User: The target is a DNA-binding XRE family transcriptional regulator from Bacillaceae, possibly just one domain of it. Where does my nanobody sit on it?

Target: MKELNNINEKLRYLRESNGLKSKFVAKKIGVSPGTYSEFETGKRNPRIEHLIVLRDLYNISLDDLFFNDIIAKRDLKQKECIS

Starting nanobody: QVQLQESGGGLVQAGGSLRLSCAASGSSFIILLMGWYRQAPGKEREFVAGIGIEGSTRYADSVKGRFTISRDNAKNTVYLQMNSLKPEDTAVYYCAVYASEIDSSRGIYLAVTQYWGQGTQVTVSS

Backbone model:
Amino acid sequence: MKELNNINEKLRYLRESNGLKSKFVAKKIGVSPGTYSEFETGKRNPRIEHLIVLRDLYNISLDDLFFNDIIAKRDLKQKECIS
Amino acid sequence: QVQLQESGGGLVQAGGSLRLSCAASGSSFIILLMGWYRQAPGKEREFVAGIGIEGSTRYADSVKGRFTISRDNAKNTVYLQMNSLKPEDTAVYYCAVYASEIDSSRGIYLAVTQYWGQGTQVTVSS
Repeated sequence: MKELNNINEKLRYLRESNGLKSKFVAKKIGVSPGTYSEFETGKRNPRIEHLIVLRDLYNISLDDLFFNDIIAKRDLKQKECIS
Repeated sequence: QVQLQESGGGLVQAGGSLRLSCAASGSSFIILLMGWYRQAPGKEREFVAGIGIEGSTRYADSVKGRFTISRDNAKNTVYLQMNSLKPEDTAVYYCAVYASEIDSSRGIYLAVTQYWGQGTQVTVSS
């Protein structure tokens, strides 16, 4: 049974599965690399404006950021828009 | 601070139905995701159902087809309709949300934070 989940672990999963560096993602959402690292470890949580940028970066829905369902990828062919 | 209040638990015979409610209250906030978890004695807490701000839903395999989650955004309330109840559904049911409080003095949303209710007992007798 899949656990409904930890936004912080989901952010790490999305970044790593898309082959992105933490520094790149930090720049995209307008935070320091240290702050972004804290989002991934759970020491700090993101704000909604950060999540909106990440939604668009990863081409997923806002709801998908909160569900840790690895089968629920919406459209794998959209990844060519990330580069 | 967001506070959650569950209601609707109780004792019901197998095959019966219950409707759980969870109302979120507090000063200004927005709820991004609401869900239900349950914990039976001696077992780990497990996910039951969740619903996002965009309306997508997820269910544990053990409850699919029997339970339905819904939310009323105007009331900041999530509902869990539980039909065809079985003794194995006996547990304390917890409401959980991801929400962002609004700092009205700055006009901004604060960090997204997870909140938990105190739980409501559901007991299904054979």

Reply: It covers a hydrophobic patch around the target's Ile7, Ile48, Phe66 and Phe67, bordered by the acidic Asp63, Asp64 and Asp69 and a loop running from Asn45 to Arg47. Numbering is sequential along each chain, with no antibody scheme. All structures and outcomes here are computed rather than measured, with each swap judged by how a model rates the predicted interface. The starting nanobody is our first working design.

User: What does Gly52Pro/Ser56Pro do in CDR2?

Reply: It ranks far worse, and the model cannot place the binder reliably. Gly52 lay at the fringe of the target's Asp63 and Phe67, while Ser56 hydrogen-bonded to Asp63 through both backbone and side chain. Proline lacks those donors and restricts the backbone, so either swap could disrupt the loop.

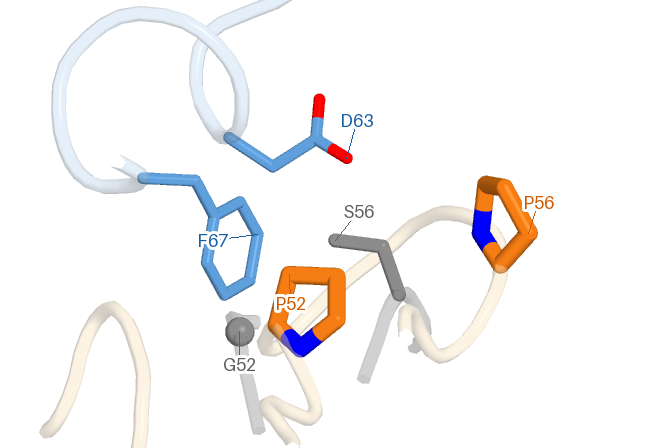
Gly52Pro/Ser56Pro near Asp63 and Phe67, with old side chains gray, new ones orange and target residues blue. Only one of the repeated predictions is pictured each time, with dashes for its possible hydrogen bonds; the description keeps to bonds found in a majority of the models.

User: And Val112Leu, in CDR3?

Reply: That ranks worse. Val112 rested against the target's Phe66 while its backbone hydrogen-bonded to Asn45 and Pro46. Leucine keeps only the Phe66 contact, and the binder's Tyr98 loses its bond to the target's Ile7 backbone. The longer side chain may nudge CDR3 out of place.

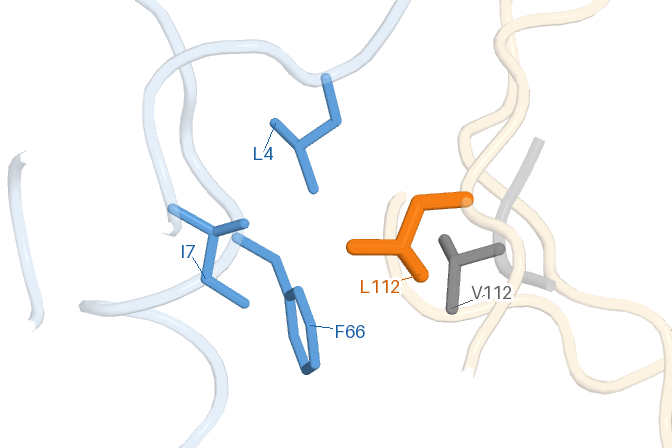
Val112Leu with the target's Leu4, Ile7 and Phe66, the old binder overlaid on the new pose.

User: How about Leu32Phe/Ile53Lys, in CDR1 and CDR2?

Reply: The pair ranks better and becomes the working design. Phe32 meets the target's Ile48 and Phe66, as leucine did, and Lys53 keeps the backbone bond to Asp63. The binder's Val112 also gains contact with the target's Arg47, Ile48 and Leu51, though Glu54 lets go of the target's Leu62. A ring may fill the patch more fully, and lysine may suit the acidic surroundings, but neither swap can take the credit alone.

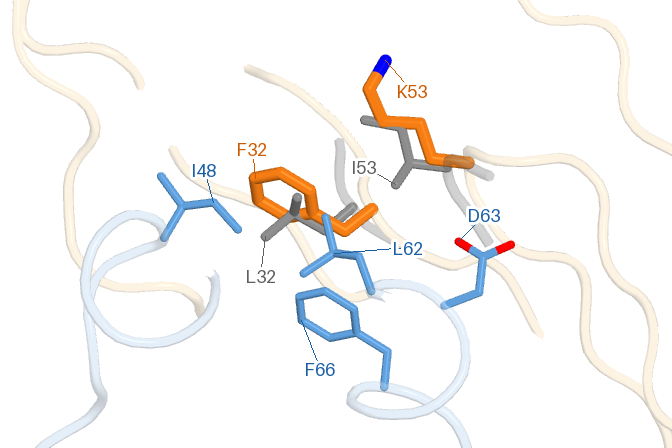
Leu32Phe/Ile53Lys with the target's Ile48, Leu62, Asp63 and Phe66.

User: What happens with Val112Phe?

Reply: The ranking is far worse. The pose shifts, and although the ring reaches the target's Leu51 and Phe66, it loses valine's Ile48 contact and backbone bond to Pro46. The spot is probably too tight for a ring.

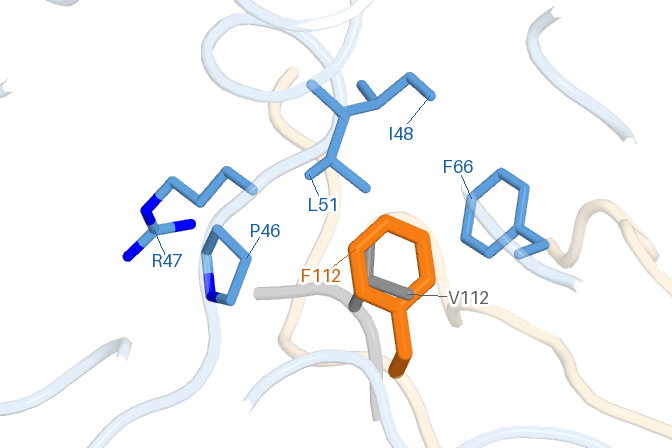
Val112Phe among the target's Pro46, Arg47, Ile48, Leu51 and Phe66.

User: And Thr57Val/Val112Asn?

Reply: This design ranks worse, again with a shifted pose. Position 57, in CDR2, is peripheral before and after. Asn112 only grazes the target's Asn45 and Phe66, giving up valine's packing and backbone bonds. A polar amide seems ill suited to this greasy spot, though its effect isn't isolated.

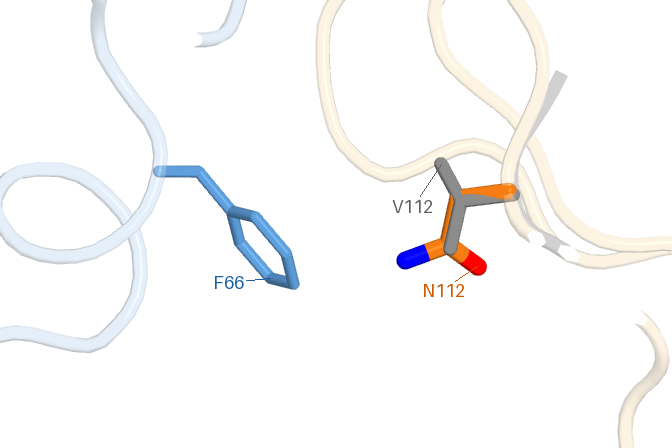
Val112Asn beside the target's Phe66, the old binder overlaid on the new pose.

User: What about Tyr98Phe, in CDR3?

Reply: It comes out worse. The ring still lies against the target's Ile7 and Phe66, but without the hydroxyl it cannot hydrogen-bond to the Ile7 backbone. That bond likely helps a ring of this size hold its place.

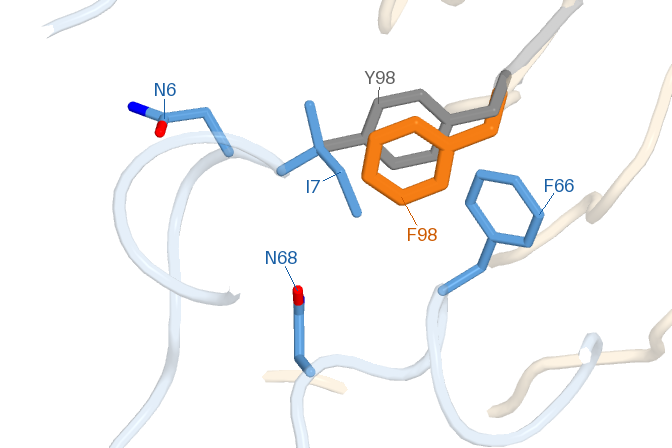
Tyr98Phe with the target's Asn6, Ile7, Phe66 and Asn68.

User: How does Leu33Phe fare in CDR1?

Reply: It ranks better, so it joins the working design. Like leucine, Phe33 touches the target's Phe66 and Phe67, and a ring plausibly fits those aromatic neighbors more closely. The binder's framework Phe47 gains contact with the target's Phe67 and a backbone bond to Glu3, while Val112 loses its bond to the target's Asn45.

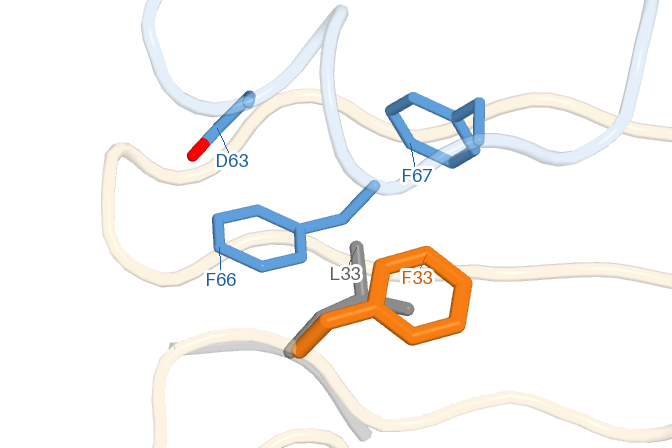
Leu33Phe with the target's Asp63, Phe66 and Phe67.

User: And Phe32Leu/Tyr98Lys?

Reply: Together they rank far worse. Leu32 still reaches the target's Ile48 and Phe66. Lys98 hydrogen-bonds to the target's Asn68 and Phe66 backbone but abandons Ile7. The new polar bonds apparently cannot make up for removing two rings from the hydrophobic patch.

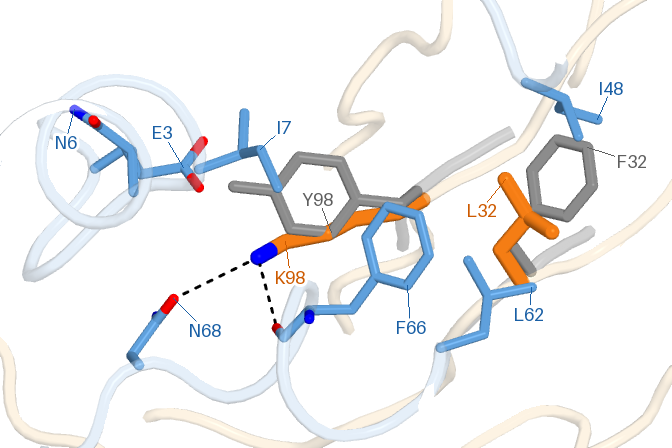
Phe32Leu/Tyr98Lys with target residues including Ile7, Ile48, Phe66 and Asn68.

User: What comes of Glu54Trp/Val112Leu?

Reply: The ranking is about the same, and the working design stays. In CDR2, Trp54 removes a negative charge beside the target's Asp63, keeps its backbone bond there and reaches Leu62. Leu112 loses the target's Arg47 and Ile48 but this time bonds to both Asn45 and Pro46. The swaps may offset each other, or leucine may fit this version of the binder more easily.

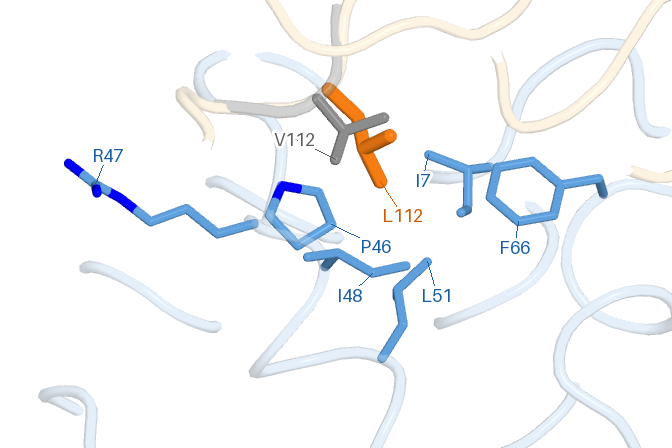
Val112Leu with the target's Ile7, Pro46, Arg47, Ile48, Leu51 and Phe66.

User: Does Phe33Tyr change anything?

Reply: It ranks level with the working design, which keeps Phe33. Tyrosine meets the same target rings, Phe66 and Phe67, and its hydroxyl adds no hydrogen bond to the target. The ring seems to be what counts.

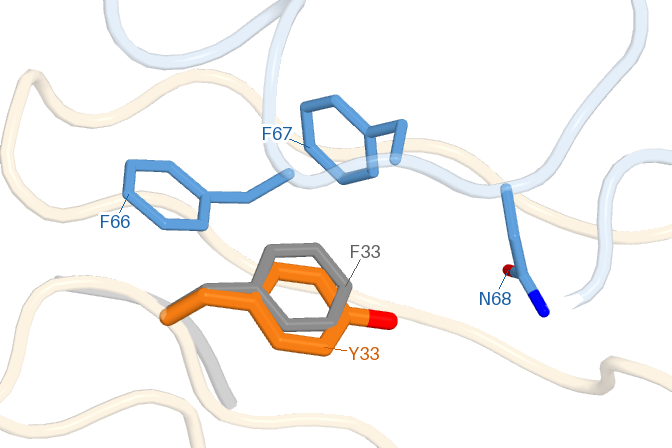
Phe33Tyr with the target's Phe66, Phe67 and Asn68.

User: What about Gly52Asp/Gln114Thr?

Reply: That ranks far worse, with no dependable pose to inspect. Gln114, in CDR3, only brushed the target's Asn5 and Asn6. Aspartate at 52 would put bulk and negative charge near the target's Asp63, making it the likelier cause, though this pair cannot settle that.

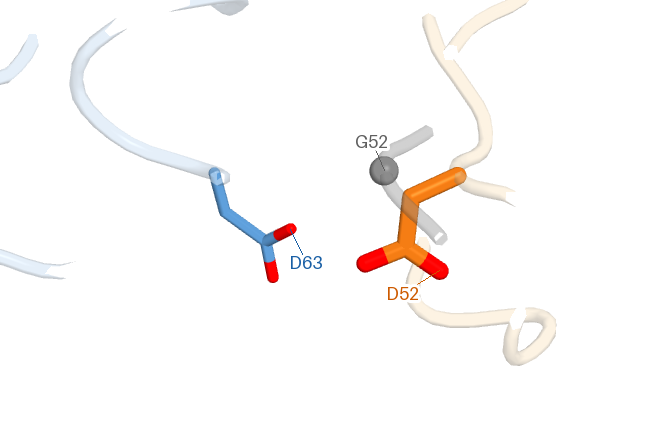
Gly52Asp near the target's Asp63.

User: And Arg58Lys/Tyr109Asn, in CDR2 and CDR3?

Reply: This one also ranks far worse. Arg58 formed salt bridges with the target's Asp64 and Asp69, and lysine keeps only the one to Asp64. Asn109 trades tyrosine's contact with the target's Ile48 for a backbone bond to Arg47. Either loss could matter.

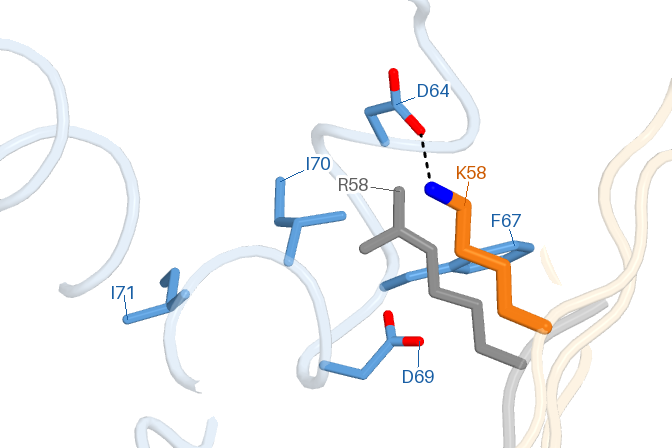
Arg58Lys with the target's Asp64, Phe67, Asp69, Ile70 and Ile71.

User: How does Ser56Asp/Tyr98Trp do?

Reply: Its rank is essentially unchanged, so neither swap is kept. Asp56 retains the backbone bond to the target's Asp63, but loses serine's side-chain bond and brings like charge near Asp64. Trp98 loses the bond to the target's Ile7 yet spreads across Asn6, Ile7 and Phe66. Broader packing may stand in for the missing bonds.

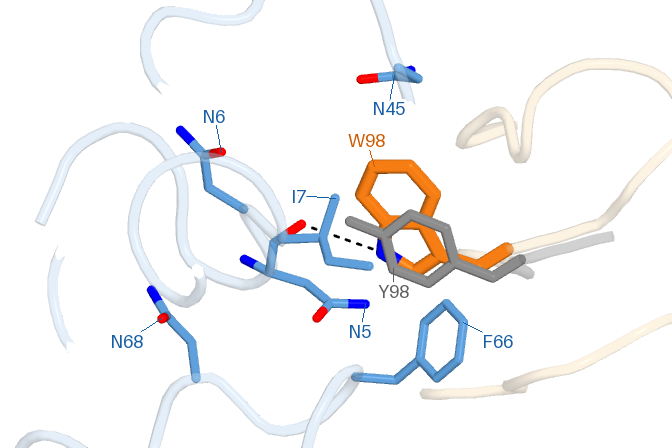
Tyr98Trp with target residues including Asn6, Ile7 and Phe66.

User: What about Arg58Asn?

Reply: The design ranks worse. Asparagine still touches the target's Phe67 and hydrogen-bonds to Asp69, but the salt bridges to Asp64 and Asp69 are gone. This acidic edge appears to prefer arginine's charge and reach.

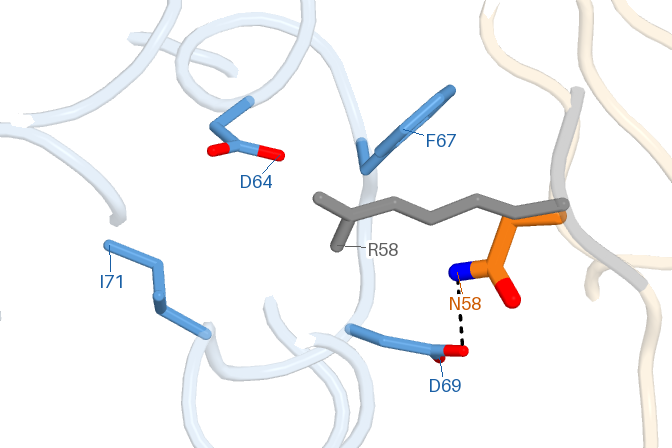
Arg58Asn with the target's Asp64, Phe67, Asp69 and Ile71.

User: And Ser56Trp?

Reply: It ranks worse too. Tryptophan keeps the backbone bond to the target's Asp63 and extends to Lys77, but loses serine's side-chain bond. The binder's Glu54 also loses its bond to the Asp63 backbone, so the bulk may unsettle the loop.

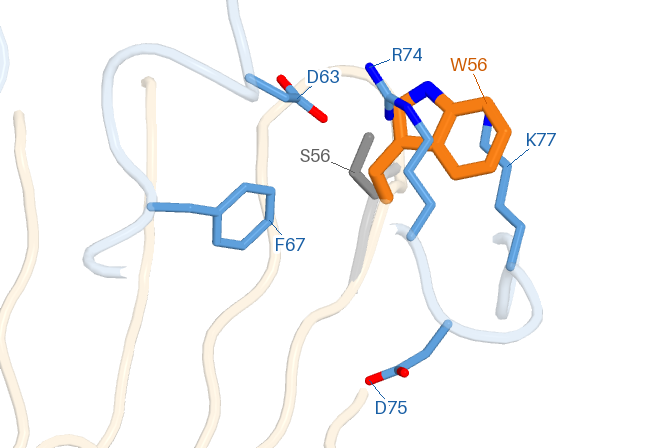
Ser56Trp with target residues including Asp63, Phe67 and Lys77, the old binder overlaid on the new pose.

User: What does Gly55Ser do in CDR2?

Reply: It ranks about equally and isn't carried forward. Glycine's backbone bonded to the target's Asp63, whereas serine only skims that residue. Neighboring backbone bonds may be enough to hold the loop.

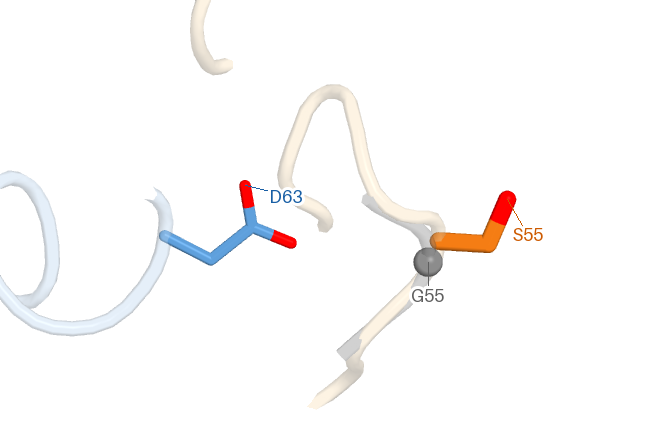
Gly55Ser beside the target's Asp63.

User: And Phe33Leu/Gly52Asp?

Reply: The result ranks far worse, and the pose is too uncertain to read. Leu33 gives up the ring against the target's Phe66 and Phe67, but that reversal alone just restores an earlier working design. This points to Asp52, probably through crowding or repulsion near the target's Asp63.

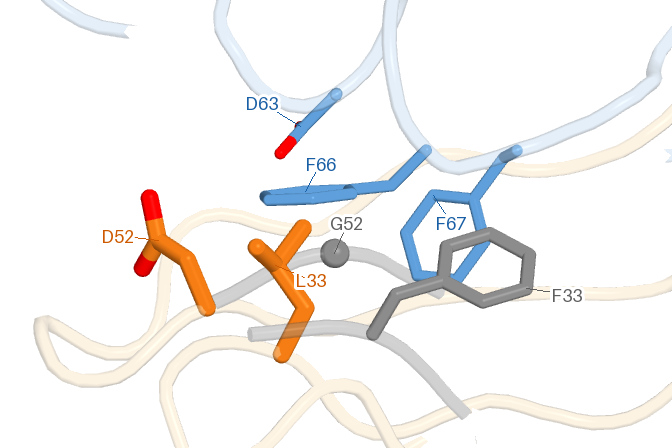
Phe33Leu/Gly52Asp with the target's Asp63, Phe66 and Phe67.

User: How about Arg58Trp/Val112Phe?

Reply: It ranks far worse, without a trustworthy placement. Tryptophan cannot form arginine's salt bridges with the target's Asp64 and Asp69, and Phe112 has already fared badly alone in valine's spot by the target's Leu51 and Phe66. Both may contribute.

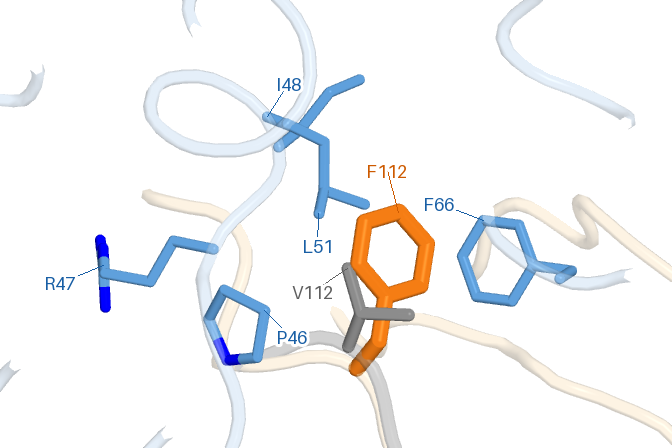
Val112Phe with the target's Pro46, Arg47, Ile48, Leu51 and Phe66.

User: What about Phe32Pro?

Reply: Proline there ranks far worse. It still touches the target's Phe66 but no longer reaches Ile48, and the binder's Tyr109 loses Ile48 too. That part of the patch is probably left poorly covered, and proline may also bend CDR1.

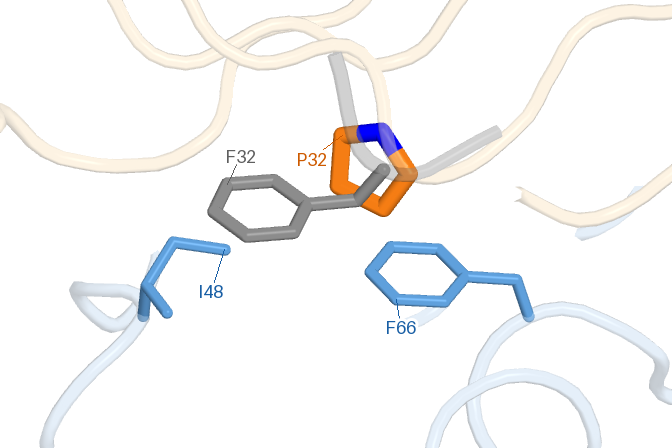
Phe32Pro with the target's Ile48 and Phe66.

User: Which design is best overall?

Reply: The one carrying Leu32Phe/Leu33Phe/Ile53Lys. It ranks far better than the start and has a confidently predicted interface, though whether it really binds is unknown.

Its sequence: QVQLQESGGGLVQAGGSLRLSCAASGSSFIIFFMGWYRQAPGKEREFVAGIGKEGSTRYADSVKGRFTISRDNAKNTVYLQMNSLKPEDTAVYYCAVYASEIDSSRGIYLAVTQYWGQGTQVTVSS

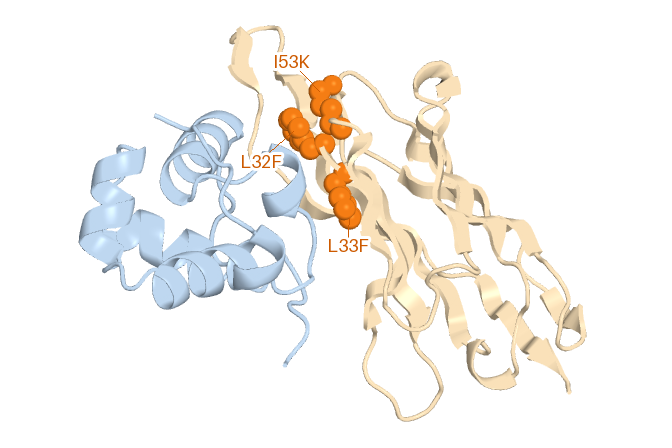
The final complex, with the target pale blue, the binder pale orange and side chains that differ from the start as orange spheres.

User: So what does this target want from a binder?

Reply: The predictions favor aromatic cover for its hydrophobic patch. On the binder, that means Phe or Tyr at 33 against the target's Phe66 and Phe67, and Phe at 32 against Ile48 and Phe66, although Phe32's gain came together with Lys53. Position 98 suits tyrosine, which bonds to the target's Ile7 backbone, and may accept tryptophan. Position 112 favors compact, hydrophobic valine, with its backbone bonded to the target's Pro46.

At the acidic edge, the predictions favor Arg58 bridging the target's Asp64 and Asp69, and a CDR2 backbone that cradles Asp63, with glycine at 52 and a small polar residue at 56. Binder positions 54 and 55 look more forgiving.

They argue against proline at 32, aspartate at 52, tryptophan at 56, losing the charge at 58 and a ring at 112. Replacing the residues over the hydrophobic patch with polar ones also looks unfavorable, though those swaps appear only in pairs.